Scientist: The target is a Mor transcription activator domain-containing protein from Gammaproteobacteria: MVIEIIAIIGLNSTMKLIKSFGGTTFPIGKGIRFLGGPNAKRLRTILSDAEIKELSIYFAGVPLYLPRCDRVLREIRNRVFLKEYHAMRQAGASSLKCMRELPPKYGVTDRYGWDLLKKHRELVKSTGSVK

The starting design is an 86-residue minibinder: SEAARLGYQILLLGFEIVMVQESIRRVSSSEEVARIFDEINRELQELFRVLAAQPPSLKTMRQAIEVLKKHLKRLERVLAEVRAAQ

This is the structural model for those sequences.
Amino acid sequence: MVIEIIAIIGLNSTMKLIKSFGGTTFPIGKGIRFLGGPNAKRLRTILSDAEIKELSIYFAGVPLYLPRCDRVLREIRNRVFLKEYHAMRQAGASSLKCMRELPPKYGVTDRYGWDLLKKHRELVKSTGSVK
Amino acid sequence: SEAARLGYQILLLGFEIVMVQESIRRVSSSEEVARIFDEINRELQELFRVLAAQPPSLKTMRQAIEVLKKHLKRLERVLAEVRAAQ
């Protein structure tokens, strides 16, 4: 279902939809009753009228099963955090400077950030051995 | 299943592309960046339309993953360039 939504409204708009309504079953209706109704109004905070209309045509009374992408988004956030940390370290920044700046930027606690680094180092150290 | 694993990887890469584009927009609004985004977004839209039209083969899914990785690498280079110019 998510791939079909992406094909209709694109990646960026789908990401907005999942961030706003992920983990829910979102009602999609058909015609003027849906398009003028409260559920279409909620979608207009993040989607264009054209995107909402295309969804209503494609799904026509079939509710959207919006997956919980919180784990997926967390995994992406953690990978991007680690990429930026290592880039800053390679550019000469201290680990303390990185850990002062990156956790607030990514919306995590300092402890979570240090734990993420610890888990990553342990995973890298064990690479090539039995997991 | 292998199809489920590849499908998950496709979604992960697609959303990571969006996040890198957002990071670039925070530091650059140049016409060159906008043209790159428009090109990538058109290609991604067509890619997802192909993936959604019928259940894709594993080969098609693996090809889609390579296309997504190529776009992600290009965007990561753009991000590094715009940060260096600040």

How does it sit?

Colleague: Every structure and binding verdict here comes from computation rather than experiment. On binder helix 1, Phe15, Val18 and Met19 gather around target Met15, while Glu16 forms salt bridges with target Arg79 and Lys83. On helix 2, Gln45, Phe48 and Ala52 meet the target's N-terminal helix. From helix 3, Glu76 pairs with target Lys83.

Scientist: If S23Q/S29G were made, would you predict a stronger or weaker binder?

Colleague: Neither; it is comparable, so the start remains our working design. Neither position, in helix 1 or the following loop, steadily touches the target before or after.

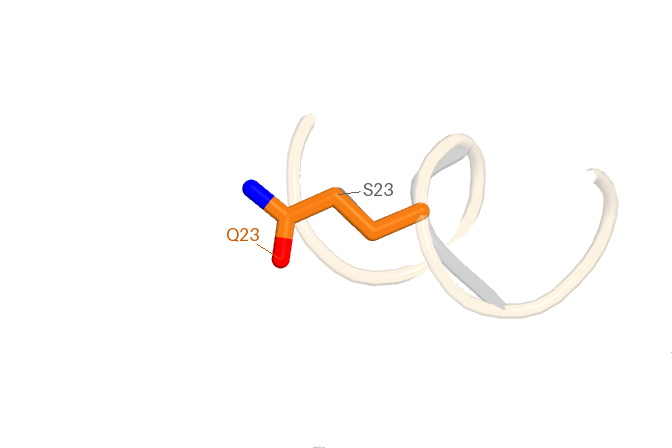
S23Q, with no target residue near enough to draw; close-ups show old side chains in gray, new ones in orange and target residues in blue. Each close-up shows one of several predicted models, with close polar atoms joined by dashes; the discussion ignores those that don't recur across predictions.

Scientist: Compare the G14N/L44F candidate with the working design: which is predicted to bind more tightly?

Colleague: The working design, by far. Binder Gly14 and Leu44 both graze target Leu11, and with both enlarged the binder has no reliable placement. Crowding is plausible, but this pair cannot tell us which substitution is responsible.

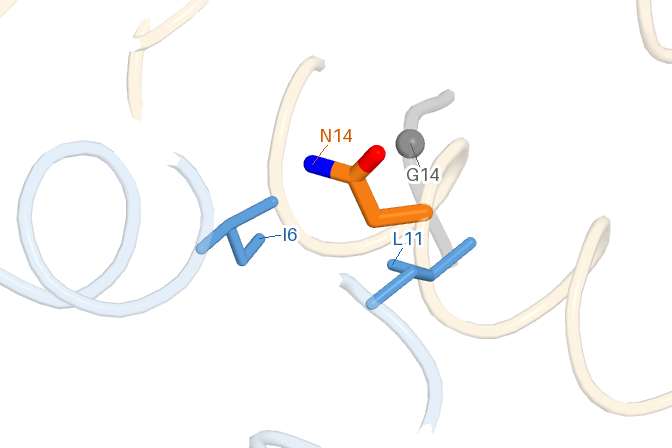
G14N beside target Ile6 and Leu11.

Scientist: Is this binder improved by F48L?

Colleague: It appears not; predicted binding worsens. Binder Phe48 spans target Ile6, Ala7 and Leu11, whereas leucine reaches only Ile6. Binder Phe15 and Val18 also lose target Leu11. Despite new contacts elsewhere, the smaller side chain seems a poor replacement for a broad ring on this nonpolar patch.

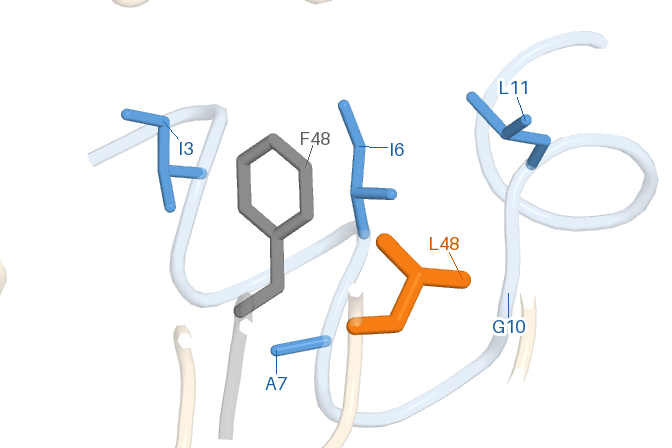
F48L with target Ile3, Ile6, Ala7 and Leu11.

Scientist: Is the expected effect of S23E on affinity positive, negative, or null?

Colleague: Positive, and it joins the working design. Binder Ser23 has no steady partner, but glutamate forms a salt bridge with target Lys105, and binder Arg83 gains one with target Glu84. These attractions probably outweigh the new glutamate's closeness to the similarly charged Glu84.

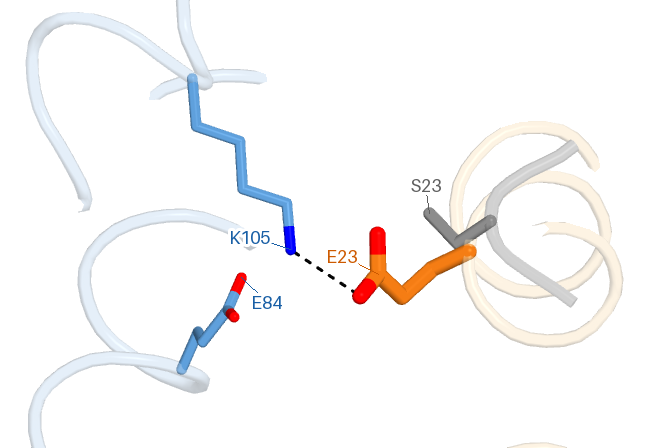
S23E with target Glu84 and Lys105.

Scientist: With G7L/Y8R/L12Y, would you expect a stronger or weaker binder?

Colleague: Stronger in the prediction, and all three helix 1 substitutions carry forward. Position 7 still has no steady partner, Arg8 gives up tyrosine's contacts with target Val72 and Glu75, and Tyr12 keeps leucine's contacts with that pair but not with target Ile76. Binder Arg5 and Leu13 gain target Leu123 and Arg79, respectively, while the bridge to target Lys105 disappears. This mixed exchange does not clearly explain the gain.

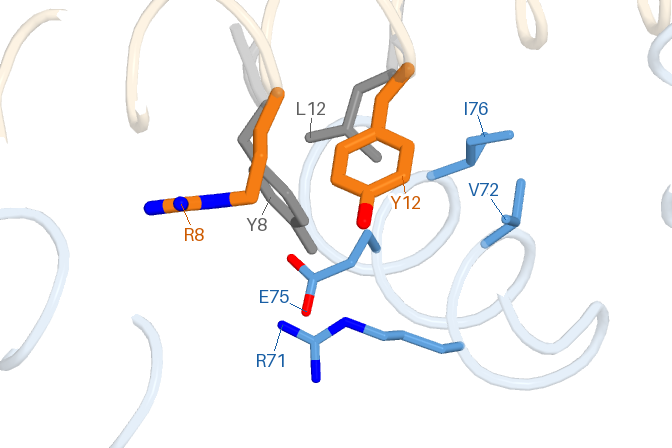
L12Y and Y8R with target Arg71, Val72, Glu75 and Ile76, the old binder overlaid on the new pose.

Scientist: Which should bind more tightly, the L13F/F15W/L72D candidate or the working design?

Colleague: Neither; their predictions look equivalent, so nothing is adopted. Binder positions 13 and 72 lose touch with target Arg79. Trp15 keeps much of phenylalanine's nonpolar surroundings, adds target Cys69, Leu73 and Ile76, and hydrogen-bonds to the backbone of target Leu11. A larger ring seems to fit, though gains and losses may cancel.

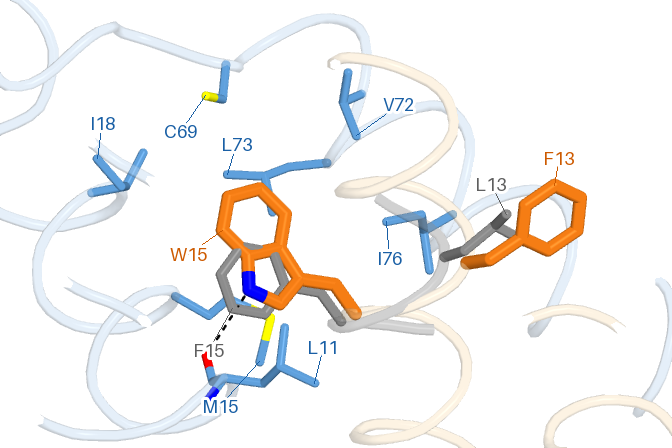
F15W and L13F with target residues including Leu11, Cys69, Leu73 and Ile76.

Scientist: Does E16Q/V18T improve the binder?

Colleague: It appears not; predicted binding worsens greatly. Binder Gln16 still rests against target Ile76 but, being neutral, loses the salt bridges to Arg79 and Lys83. Binder Thr18 keeps target Asn12 while losing valine's contacts with Leu11 and Met15. Lost charge pairing, lost nonpolar contact or both could be responsible.

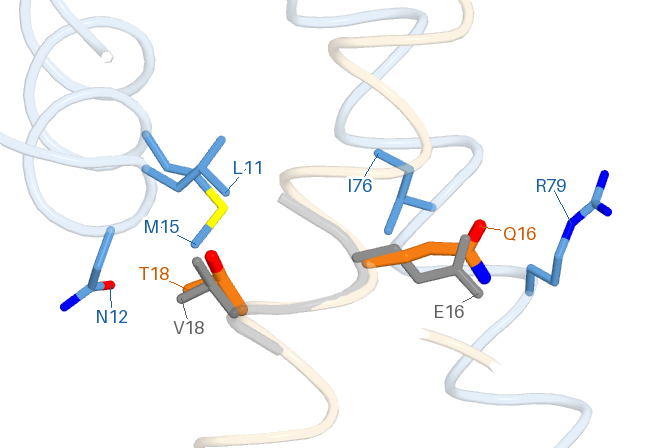
E16Q and V18T with target Leu11, Asn12, Met15, Ile76 and Arg79.

Scientist: Is the modelled effect of Q45Y positive, negative, or null?

Colleague: Negative. Binder Gln45 hydrogen-bonds to the backbone of target Ile6 and Ala7, whereas tyrosine only brushes Ala7. A flexible amide probably suits the exposed backbone near this helix end better than a rigid ring does.

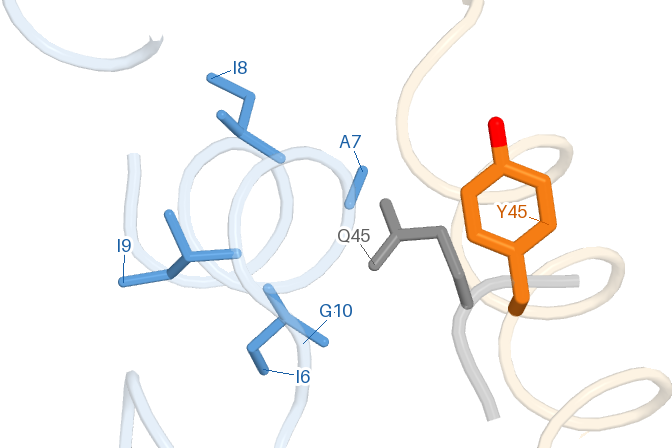
Q45Y beside target residues Ile6 through Gly10.

Scientist: If L44F were made alone, would you predict stronger or weaker binding?

Colleague: Much weaker. Both side chains lie against target Leu11, so the contacts do not explain it; perhaps the ring fits this part of helix 2 poorly. This substitution could therefore have contributed to the G14N/L44F result.

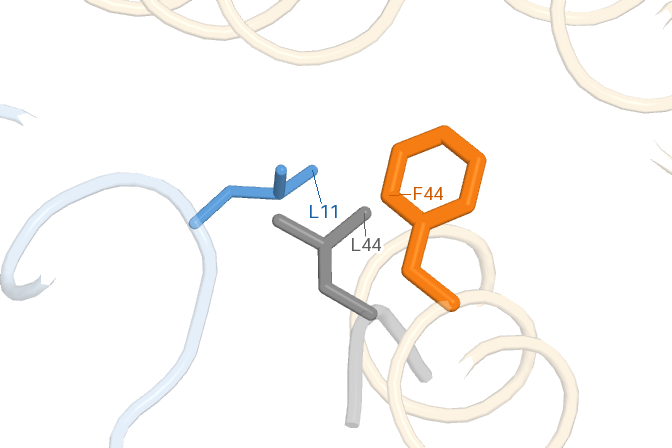
L44F beside target Leu11.

Scientist: Compare L11Y/Y12Q/Q45L with the working design: which has the tighter predicted binding?

Colleague: The working design does. Binder Tyr11 extends leucine's reach from target Val2 to Ile3 and Ile6. Gln12 trades the ring's packing against target Val72 and Glu75 for a hydrogen bond to Glu75 and contact with Ile76. Leu45 touches target Ala7 but cannot make glutamine's hydrogen bonds. That echoes Q45Y, although no substitution is isolated here.

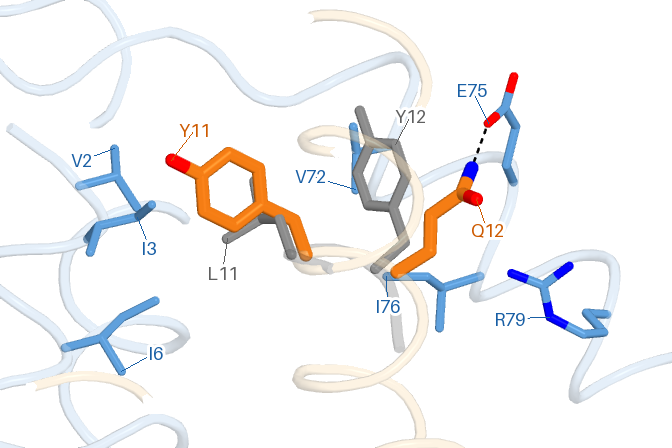
Y12Q and L11Y with target residues including Val2, Ile3, Ile6 and Glu75.

Scientist: Is the binder improved by E16D/L72F/E76M?

Colleague: It appears not; computed binding is far poorer. The shorter Asp16 keeps the salt bridge to target Arg79 but loses Lys83 and Ile76. On binder helix 3, Phe72 leans against target Lys83, which leucine only skims, while Met76 swaps glutamate's bridge to that lysine for contact with target Glu84. Removing these acidic partners from the lysine may be costly.

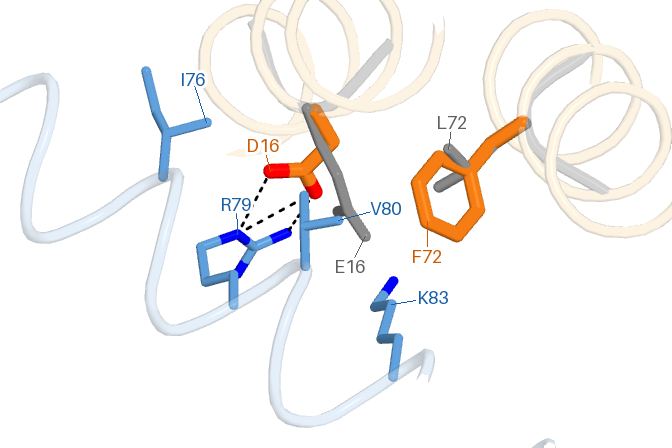
E16D and L72F with target Ile76, Arg79, Val80 and Lys83.

Scientist: Is the predicted effect of F15G/F48L on affinity positive, negative, or null?

Colleague: Strongly negative. Binder Phe15 nestles among target Ile6, Leu11, Thr14, Met15, Ile18 and Val72, and Phe48 covers the adjoining patch. Without these rings, no dependable pose emerges. F48L is unfavorable alone, and removing the side chain at 15 probably compounds the loss of buried surface.

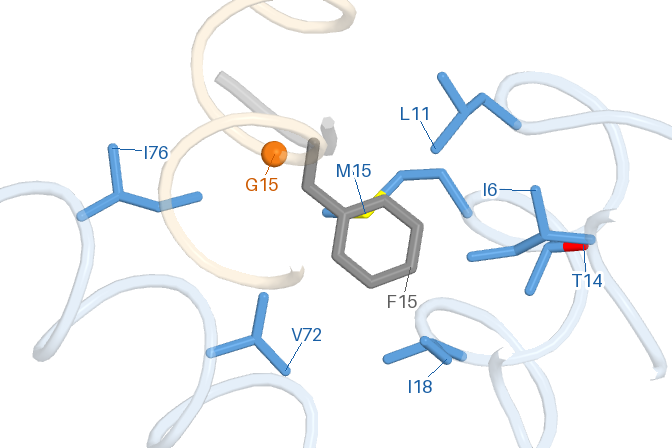
F15G overlaid on the earlier design's pose, with target residues including Leu11, Met15, Ile18 and Val72.

Scientist: Would A52F make a stronger or weaker binder?

Colleague: Far weaker, as modelled. Binder Ala52 sits against target Ile3 and Glu4. Phenylalanine keeps Glu4 and reaches target Ala7 and Tyr58, but loses Ile3, and helix 1 contacts rearrange. I infer that its bulk disturbs a close fit.

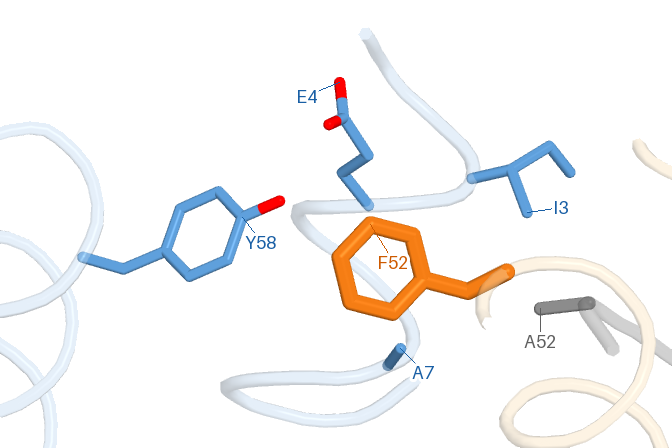
A52F with target Ile3, Glu4, Ala7 and Tyr58.

Scientist: Between R5E/L13Q/F48R and the working design, which is expected to bind more tightly?

Colleague: The working design, by a wide margin. Binder Arg5 and Leu13 touch target Leu123 and Arg79, and Phe48 covers target Ile3, Ile6, Ala7 and Leu11. The candidate cannot be placed with confidence. A charged arginine on that nonpolar patch is a likely cause, though the other substitutions may contribute.

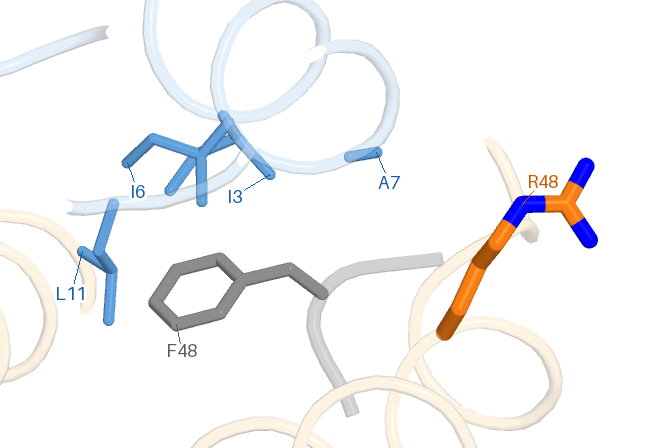
F48R overlaid on the earlier design's pose, with target Ile3, Ile6, Ala7 and Leu11.

Scientist: Is F15Y an improvement?

Colleague: It appears not; predicted binding drops sharply. Tyrosine keeps target Ile18 and Val72 and adds Ile76, but loses Ile6, Leu11, Thr14 and Met15. Since a candidate with tryptophan here holds level, size alone is an unlikely cause. More probably, the hydroxyl is hard to bury in this site.

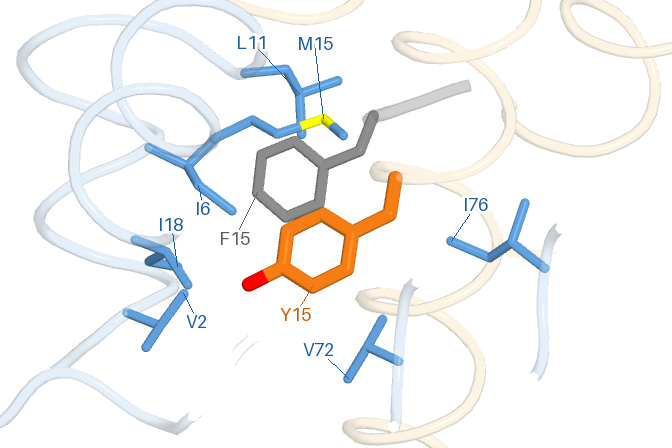
F15Y with target residues including Leu11, Met15, Ile18, Val72 and Ile76.

Scientist: Is the computed effect of L44I/L51I positive, negative, or null?

Colleague: Positive, and both enter the working design. Binder Ile44 keeps leucine's contact with target Leu11, while Ile51 settles against target Ile3, which leucine hardly reaches. The pose also shifts, bringing binder Leu7 to target Pro67 and binder Arg8 to target Arg71, despite their like charges. Branching nearer the backbone may improve the fit of helix 2, but neither substitution can take sole credit.

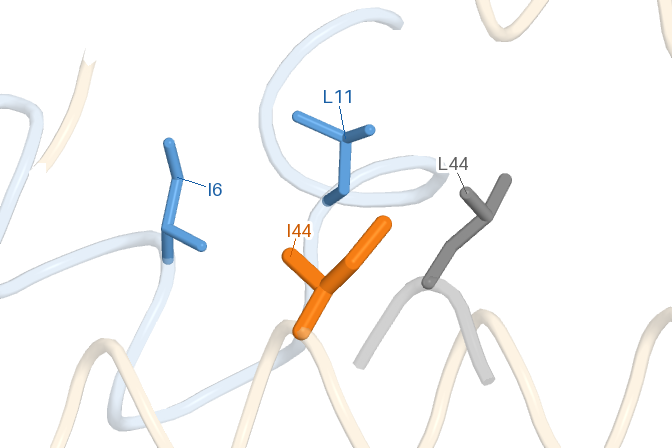
L44I with target Ile6 and Leu11.

Scientist: If L7I/G14F were made, would you predict a stronger or weaker binder?

Colleague: Much weaker. Binder Ile7 loses leucine's contacts with target Val2 and Pro67, and neighboring Arg8 leaves target Arg71 and Val72. Binder Phe14 presses against target Ile6, Leu11, Thr14 and Met15, where glycine makes only glancing contact. The ring may act as a wedge, though position 14 is never changed alone.

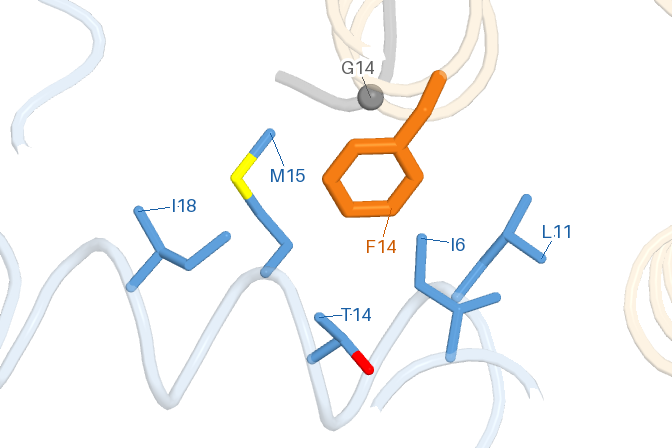
G14F with target Ile6, Leu11, Thr14, Met15 and Ile18.

Scientist: Which design is best overall?

Colleague: The one carrying G7L/Y8R/L12Y/S23E/L44I/L51I: SEAARLLRQILYLGFEIVMVQEEIRRVSSSEEVARIFDEINREIQELFRVIAAQPPSLKTMRQAIEVLKKHLKRLERVLAEVRAAQ

It is predicted to bind far better than the start, with a confidently modelled interface.

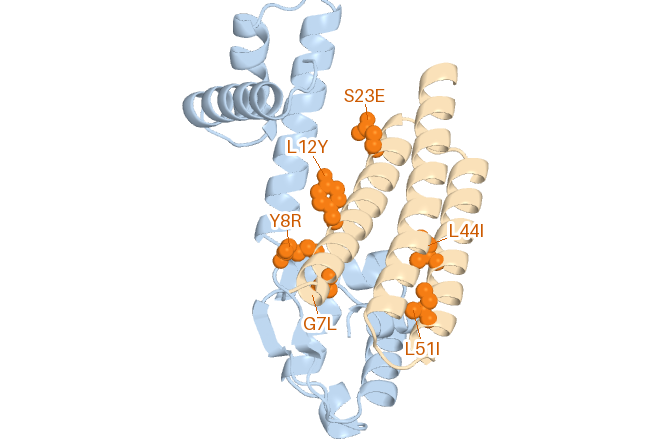
The final complex, with the target pale blue, the binder pale orange and side chains that differ from the start as orange spheres.

Scientist: What does this target want from a binder?

Colleague: The predictions favor aromatic anchors on its nonpolar surface: binder Phe15 near target Met15, and binder Phe48 over target Ile3, Ile6 and Ala7. Tryptophan may be tolerated at 15, but avoid tyrosine there and leucine at 48.

Around those anchors, they favor compact binder side chains: Gly14, Val18, Ala52 and the Ile44/Ile51 pair. Phenylalanine at 44 or 52 is strongly disfavored, as are both candidates that enlarge position 14. Leu7, Arg8 and Tyr12 are supported only as a group.

Among polar residues, they favor binder Gln45 hydrogen-bonding to the target backbone near Ala7, and binder Glu16 facing target Arg79, though the evidence for Glu16 comes from combined substitutions. Binder Glu23 helps when introduced, even though its salt bridge does not persist. Keep the anchors and polar partners, and be wary of adding bulk merely to touch more of the target.